The target was the PsbP protein from Pontibacter.

Target sequence: MKNFLLTLLILVSIKTVSFGQELAILQDTVSNYQIGVPVGWKYGVPADRSLALMAFRQKQTEEDVPRENFNLNILRRDEKSLDATYKKFLESIGTAEGFTIIEQGDTVINNRKYKYLIESHKNKYSKEDMHNYVLFTNREGTILILTMVTISPNFETYKALFDKIALSLHF

Starting nanobody (VHH), numbered sequentially along the chain: QWQLVESGGGLVQAGGSLRLSCTASGFPLRYSTPGWYRQTAGNEREWVAFINFLGFTGYADSVKGRFTISRDNAKNTVYLQMNSLKPEDTAVYYCAAMDFDTFEISWGQGTPVTVSS

Structure prediction before any mutation:
């Protein structure tokens, strides 16, 4: 009985990527992906299995209020195009208060094509301006969505870490 | 101020059907991940179904093929259609919604469902 972690088979190794934030490599042999999680972050699979992984930065000092997290969504449907999924994502998040597209486009990471979106919106609970970096890709009837979350004042500080997390995604 | 309110629970014979509704106020349900949970006396709350903001759904093994989750964004409402009900489906059913950014879970008050033999 576990409300946060339901089923996850992980082989973990610590990978030092440079001075700064280290990543621990998580491998899920059931969902067939691996991704780096910053050492010291809390992570798991939600009880409702709505996401393949969630990861959260933890408080470092009494004054620290963590705002950084990411999640991986793996959607197994071979009828969905990447373009259609992207448009539906925009339709949904576009209803959020203050929604603004900062940047969007196409990119290549590890020889795989991604659509990307950098957007801002006001969180309904905290009223903070969120600043999210979202990557969309597909493979053989599977759509993967990597969402990396912070607040607007923190984005420049965490952009490089988000890039490292994106580079660490293999599937 | 936001809240979730469930309705549609009640007493039904085994083999029957019920449709539960959950309406959100104070926030748009569209960009959250709503779901249903249930709880029997003396047990922990168990997950039943979710529907994410892209329309993808998931179900607990015990309800697959019998229950269907759906949403109506214009009414800010999520539904659980429960068919072929069994006495073991007797529980208090709770609506929940996970915040897209923070993953905080908002809970409804619950609606009781009793399935008689």
């Amino acid at each position: 009985m576990k409300n946060f972690l339901l089923t996850l088979l992980i082989l973990v190794s610590i990978k030092t990527v440079s001075f700064g934030q280290e990543l621990a490599i998580l491998q899920d042999t059931v969902s067939n992906y691996q991704i780096g999680v910053p050492v010291g972050w809390k992570y798991g699979v939600p009880a409702d299995r709505s996401l393949a992984l969630m990861a959260f930065r933890q408080k470092q000092t009494e004054e620290d209020v963590p705002r950084e997290n990411f999640n991986l969504n793996i959607l197994r449907r071979d009828e969905k195009s990447l373009d259609a999924t992207y448009k539906k994502f925009l339709e949904s998040i576009g209803t959020a208060e203050g929604f603004t597209i900062i940047e969007q486009g196409d990119t290549v990471i590890n020889n795989r094509k991604y659509k990307y979106l950098i957007e801002s919106h006001k969180n309904k609970y905290s009223k903070e301006d969120m600043h999210n970096y979202v990557l969309f890709t597909n493979r053989e009837g599977t759509i993967l969505i990597l969402t990396m979350v912070t607040i607007s004042p923190n984005f420049e500080t965490y952009k490089a870490l988000f890039d490292k997390i994106a580079l660490s995604l293999h599937f | 101020q936001w809240q979730l309110v469930e309705s549609g629970g009640g007493l039904v014979q085994a083999g029957g059907s019920l449709r539960l509704s959950c309406t959100a106020s104070g926030f748009p349900l569209r960009y959250s991940t709503p779901g249903w949970y249930r709880q029997t006396a003396g047990n922990e709350r168990e997950w039943v179904a979710f529907i994410n903001f892209l329309g993808f759904t998931g179900y607990a093994d015990s309800v697959k093929g019998r229950f269907t989750i759906s949403r109506d964004n214009a009414k800010n409402t999520v539904y659980l259609q429960m068919n072929s009900l069994k006495p073991e489906d007797t529980a208090v059913y709770y609506c929940a919604a996970m915040d897209f950014d923070t993953f905080e879970i908002s809970w409804g008050q619950g609606t009781p469902v009793t399935v008689s033999s």

All structures and effects on binding were computed with a model rather than measured.

## Candidate 1: D101→L

D101 in the binder's CDR3 hydrogen-bonded to target H121, N123 and N132, and through its backbone to N69. The model suggested that D101→L left affinity lower than before. No reliable pose emerged, probably because leucine's side chain cannot accept hydrogen bonds. The starting sequence remained the working design.

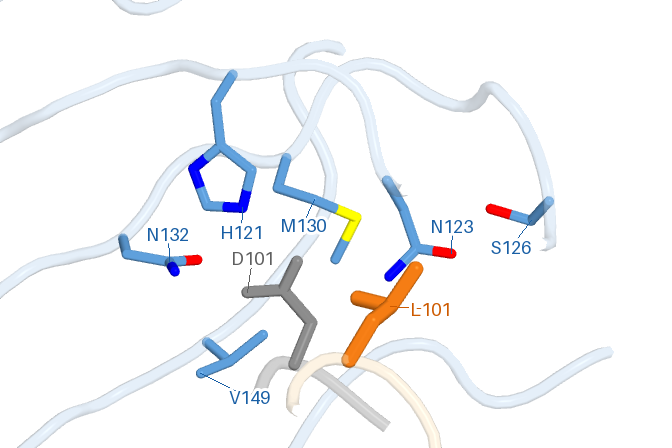
D101→L laid onto the earlier pose near target H121, N123 and N132, with the old side chain gray, the new one orange and target residues blue. Only one of the repeated predictions is pictured each time, with dashes for its possible hydrogen bonds; the text counts only contacts that most of the models share.

## Candidate 2: R30→H

R30 in CDR1 lay against S92 and T95 on a target helix. Compared with the working design, R30→H was predicted to give a better binder. H30 touched T95 and hydrogen-bonded to it, a plausible source of the gain, while framework W47 picked up target R49. The substitution was kept.

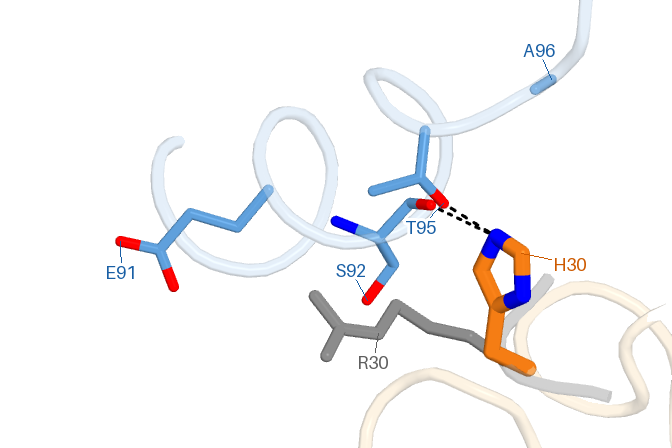
R30→H beside target E91, S92, T95 and A96.

## Candidate 3: L54→K and G55→A

In CDR2, L54 rested on target K88 and F89, while G55 had no consistent partner. For predicted binding, the pair was strongly detrimental. The binder could not be placed reliably. Lysine may have been repelled by K88, or alanine may have strained the loop.

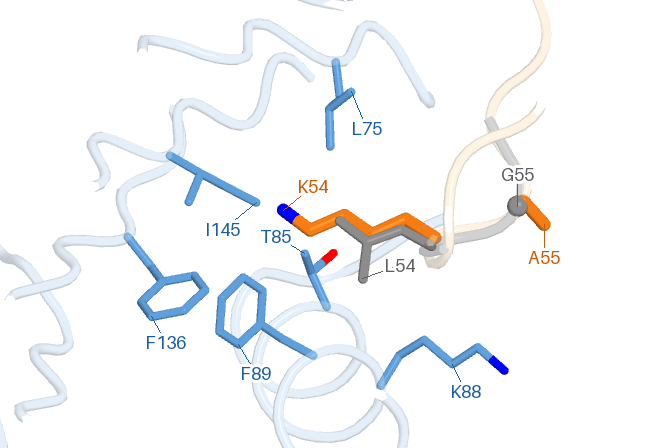
L54→K and G55→A laid onto the earlier pose near target L75, K88 and F89.

## Candidate 4: F27→Y and L54→H

F27 in CDR1 contacted target K124, and L54 met target K88 and F89. Given both substitutions, the binder was expected to bind much worse. Its pose was uncertain. Polar histidine may have suited the F89 surface poorly, though an effect of Y27 could not be excluded.

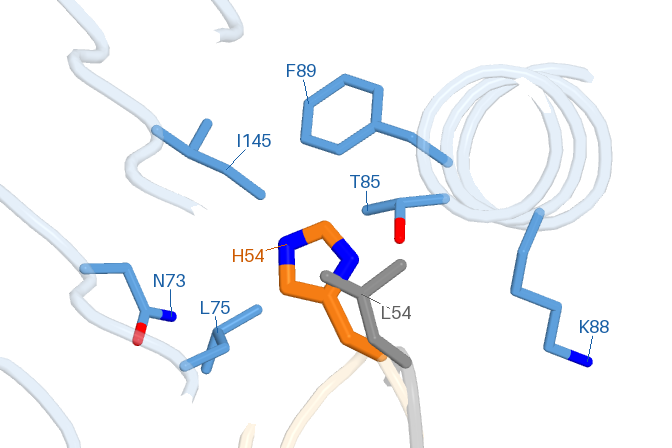
L54→H laid onto the earlier pose near target K88, F89 and I145.

## Candidate 5: F50→W

F50 in CDR2 touched S50 in a target loop. According to the prediction, F50→W made the binder hardly better or worse at holding the target. W50 covered target D48, R49 and S50 and hydrogen-bonded to the D48 backbone, but binder W47 lost R49, perhaps offsetting the gain. The working design retained F50.

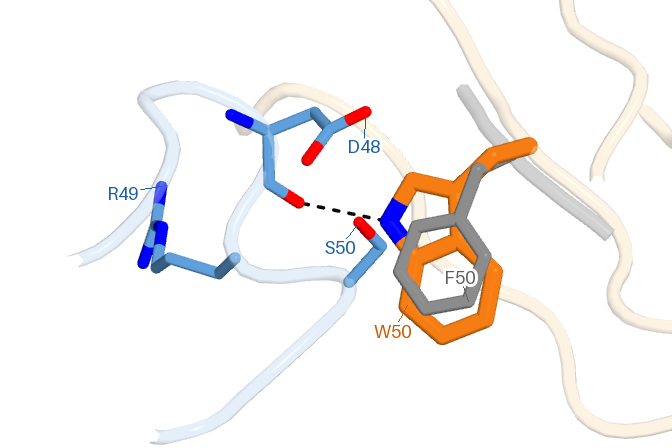
F50→W beside target D48, R49 and S50.

## Candidate 6: F53→W and S106→E

F53 in CDR2 sat against target F89 and S92, and S106 in CDR3 hydrogen-bonded to target Y125. In the model, the binder bearing both substitutions engaged the target less tightly than the working design did.

W53 additionally reached target K88 and I145, while binder L54 shifted from target F89 to L75. E106 touched Y125 without the hydrogen bond. Either the displaced leucine or the lost bond could have outweighed the added contacts.

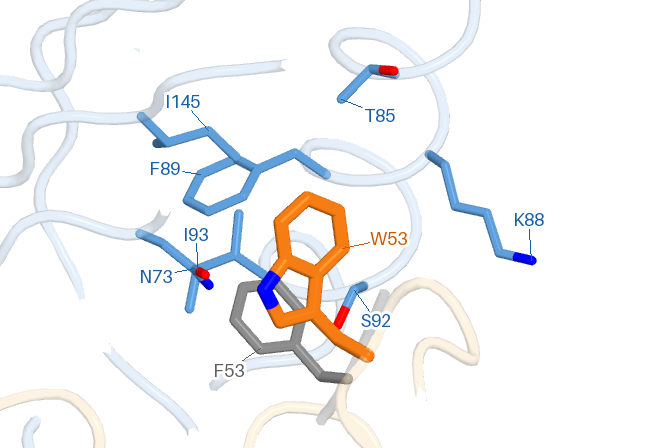
F53→W among target K88, F89, S92 and I145.

## Candidate 7: L54→P and F100→V

Binder L54 and CDR3 residue F100 both leaned on target F89. The model suggested that this pair left affinity far lower than before. It gave no dependable pose. Proline may have distorted CDR2, and valine may have been too short to reach F89.

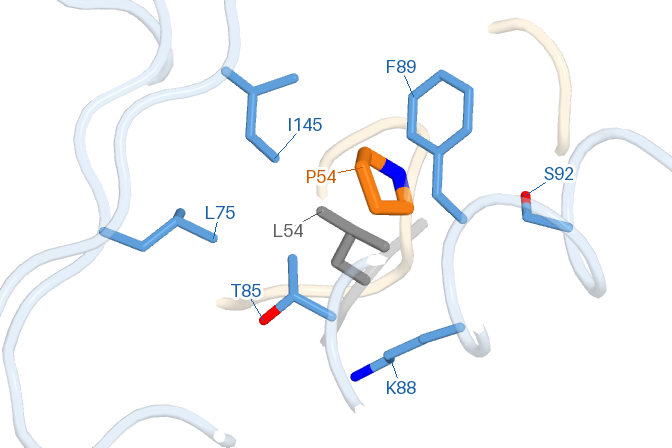
L54→P near target L75, K88 and F89.

## Candidate 8: T33→E and D101→N

T33 in CDR1 only grazed target D48 and S50, while D101 hydrogen-bonded to target H121 and N123. Against the working design, the pair was predicted to give a much poorer binder. The new contacts could not be assigned. Removing the charge at 101 may have weakened its hydrogen bonds, or E33 may have been repelled by D48.

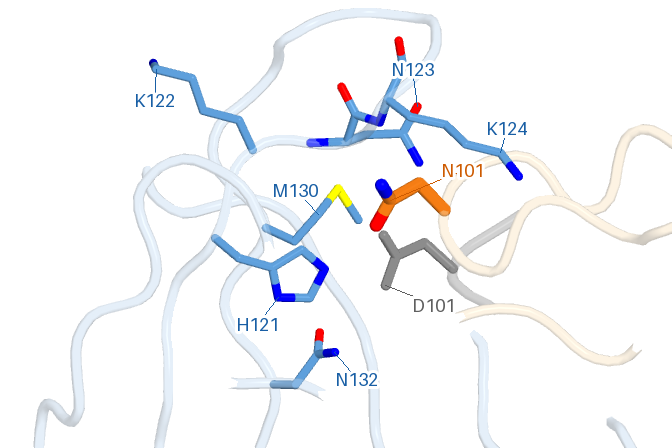
D101→N laid onto the earlier pose near target H121, N123 and N132.

## Candidate 9: F50→L and Y59→W

In CDR2, F50 contacted target S50, and Y59 brushed target R49. For modelled binding, these substitutions were highly detrimental. No clear binding geometry remained. Leucine may have covered the target loop less well than an aromatic ring, or W59 may have crowded it.

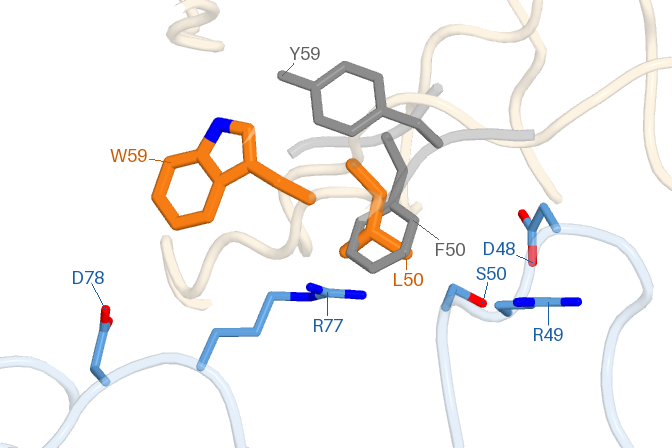
F50→L and Y59→W near target D48, R49 and S50.

## Candidate 10: F50→E and F103→S

Binder F50 touched target S50, while F103 in CDR3 nestled among target L51, M54, F56, N69 and N71. With both replaced, the binder was expected to bind far worse. The model did not settle on a pose. Serine probably left a largely hydrophobic patch uncovered, and E50 may have added an unfavorable charge near target D48.

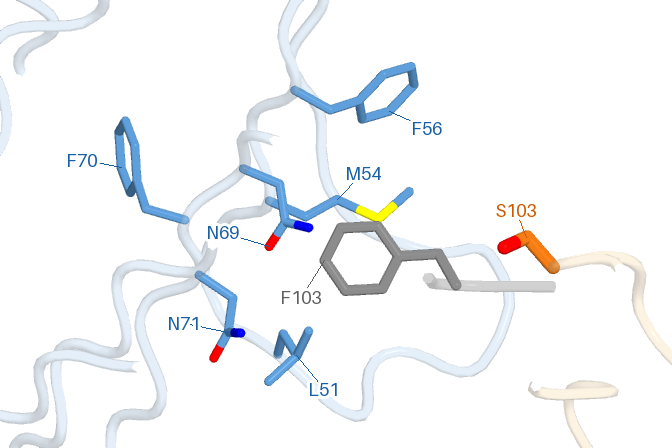
F103→S laid onto the earlier pose near target L51, M54 and F56.

## Candidate 11: N52→T

N52 in CDR2 made only marginal contact with target N73 and L75. According to the prediction, N52→T made the binder much worse at holding the target. The pose was unreliable, and such slight contacts did not explain the loss. Asparagine may have supported the loop's shape.

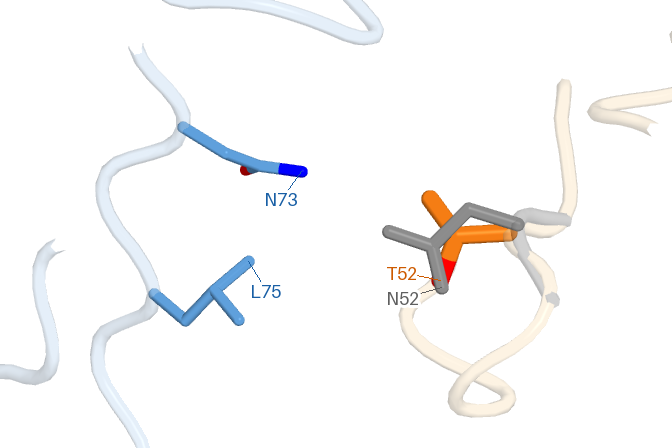
N52→T laid onto the earlier pose near target N73 and L75.

## Candidate 12: S32→F and F56→Y

S32 in CDR1 had no lasting target contact, and the binder's F56 in CDR2 lay on target L75 and R77. The binder bearing both substitutions was computed to engage the target more tightly than the working design did.

F32 reached target Y125, while Y56 kept L75 and exchanged R77 for a hydrogen bond to target D78. Either the aromatic packing or the new hydroxyl could have helped. Both were carried forward.

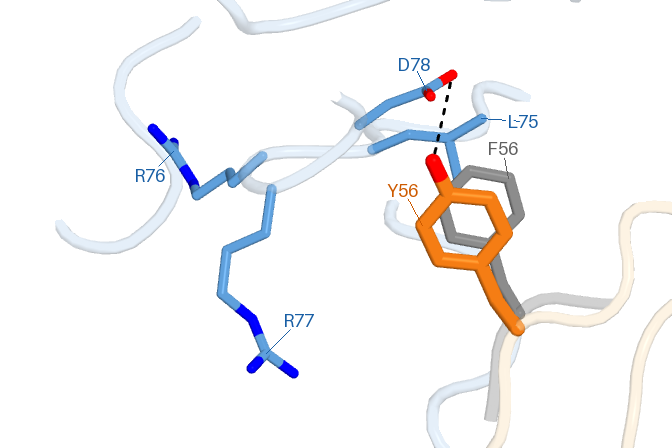
F56→Y beside target L75, R76, R77 and D78.

## Candidate 13: H30→R and F53→Y

Binder H30 now rested on target S92 and T95, and F53 on target F89 and S92. The model suggested that the pair left affinity higher than before.

R30 formed a salt bridge with target E91, and Y53 hydrogen-bonded to target N73 while retaining F89. Since histidine had outperformed arginine in candidate 2, the gain may have come from tyrosine or from arginine's changed surroundings. Both entered the working design.

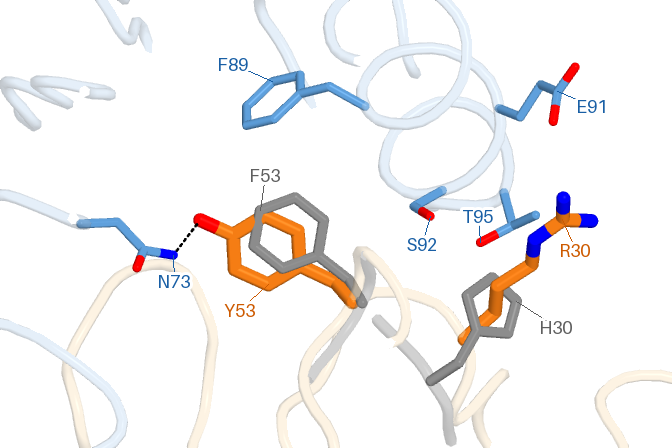
H30→R and F53→Y with target N73, F89, E91, S92 and T95.

## Candidate 14: F50→L and L54→Y

Binder F50 contacted target D48 and S50, and L54 still met target K88 and F89. Relative to the working design, the pair was predicted to yield a far poorer binder. No trustworthy pose resulted. Tyrosine may have been too bulky at 54, or the ring at 50 may have been needed.

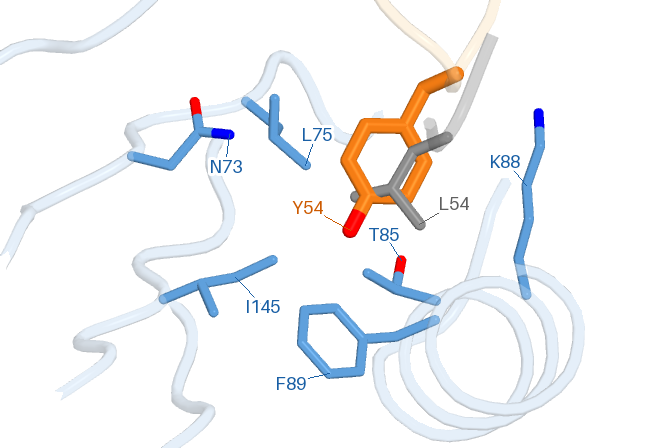
L54→Y near target L75, K88, F89 and I145.

## Candidate 15: P34→V and F50→W

P34 in CDR1 had no regular target partner, while F50 lay against target D48 and S50. For predicted binding, the combination was beneficial, and both substitutions were kept.

W50 again covered target D48 to S50 and bonded to the D48 backbone, while V34 stayed off the interface. Binder F100 traded target T147 for H121, Y53 lost its bond to target N73, and F103 lost target N69. F50→W alone had been about neutral in an earlier design, so valine or the intervening substitutions may have helped indirectly.

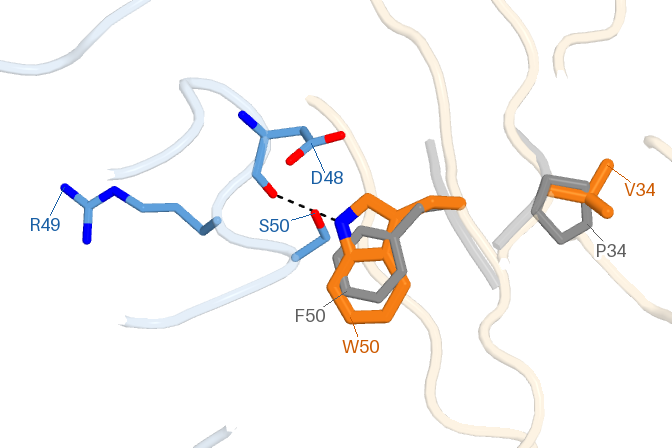
P34→V and F50→W with target D48, R49 and S50.

## Candidate 16: Y31→D and Y56→L

Y31 in CDR1 spanned target S92, I93, T95 and A96, while Y56 touched target L75 and hydrogen-bonded to the R76 backbone. Given these substitutions, the binder was expected to bind much worse. Its placement was uncertain, but losing either aromatic surface or the hydrogen bond could have accounted for the drop.

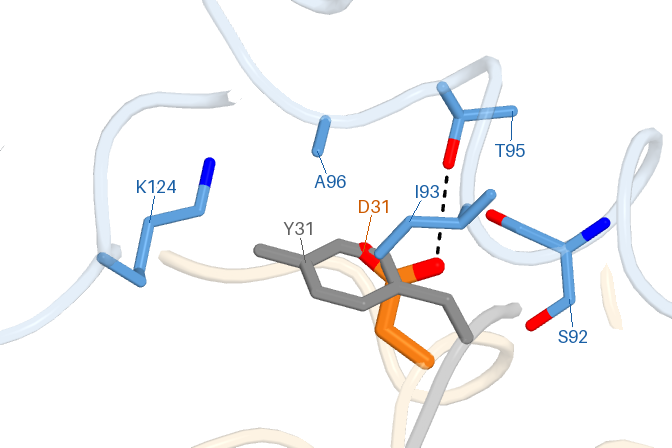
Y31→D near target S92, I93, T95 and A96.

## Final design and the target's preferences

Candidate 15 was the best overall, with predicted binding far better than the start. It carried S32→F, P34→V, F50→W, F53→Y and F56→Y, with position 30 back at arginine.

Final sequence: QWQLVESGGGLVQAGGSLRLSCTASGFPLRYFTVGWYRQTAGNEREWVAWINYLGYTGYADSVKGRFTISRDNAKNTVYLQMNSLKPEDTAVYYCAAMDFDTFEISWGQGTPVTVSS

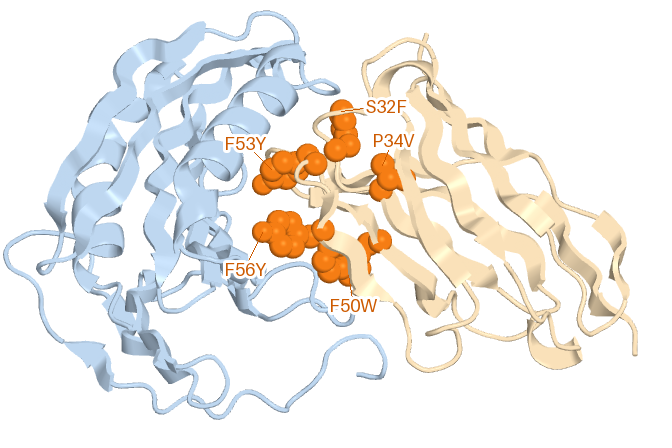
The final complex, with the target pale blue, the binder pale orange and side chains that differ from the start as orange spheres.

The predictions favored aromatic packing around a polar anchor. In CDR3, that meant aspartate at 101 for target H121, N123 and N132, with F100 on target F89 and I93, and F103 on target L51, M54 and F56. In CDR2, they favored N52, leucine at 54 against target K88 and F89, a ring at 50 over target D48 to S50, and tyrosines at 53 and 56 beside target F89 and L75. In CDR1, the preferred design set R30 and Y31 along the target helix and F32 against target K124.

The predictions disfavored leucine at binder position 101 and threonine at 52. On the less certain evidence of paired substitutions, they also argued against replacing L54, enlarging 53 to tryptophan, or removing the rings at 31, 50, 56, 100 and 103.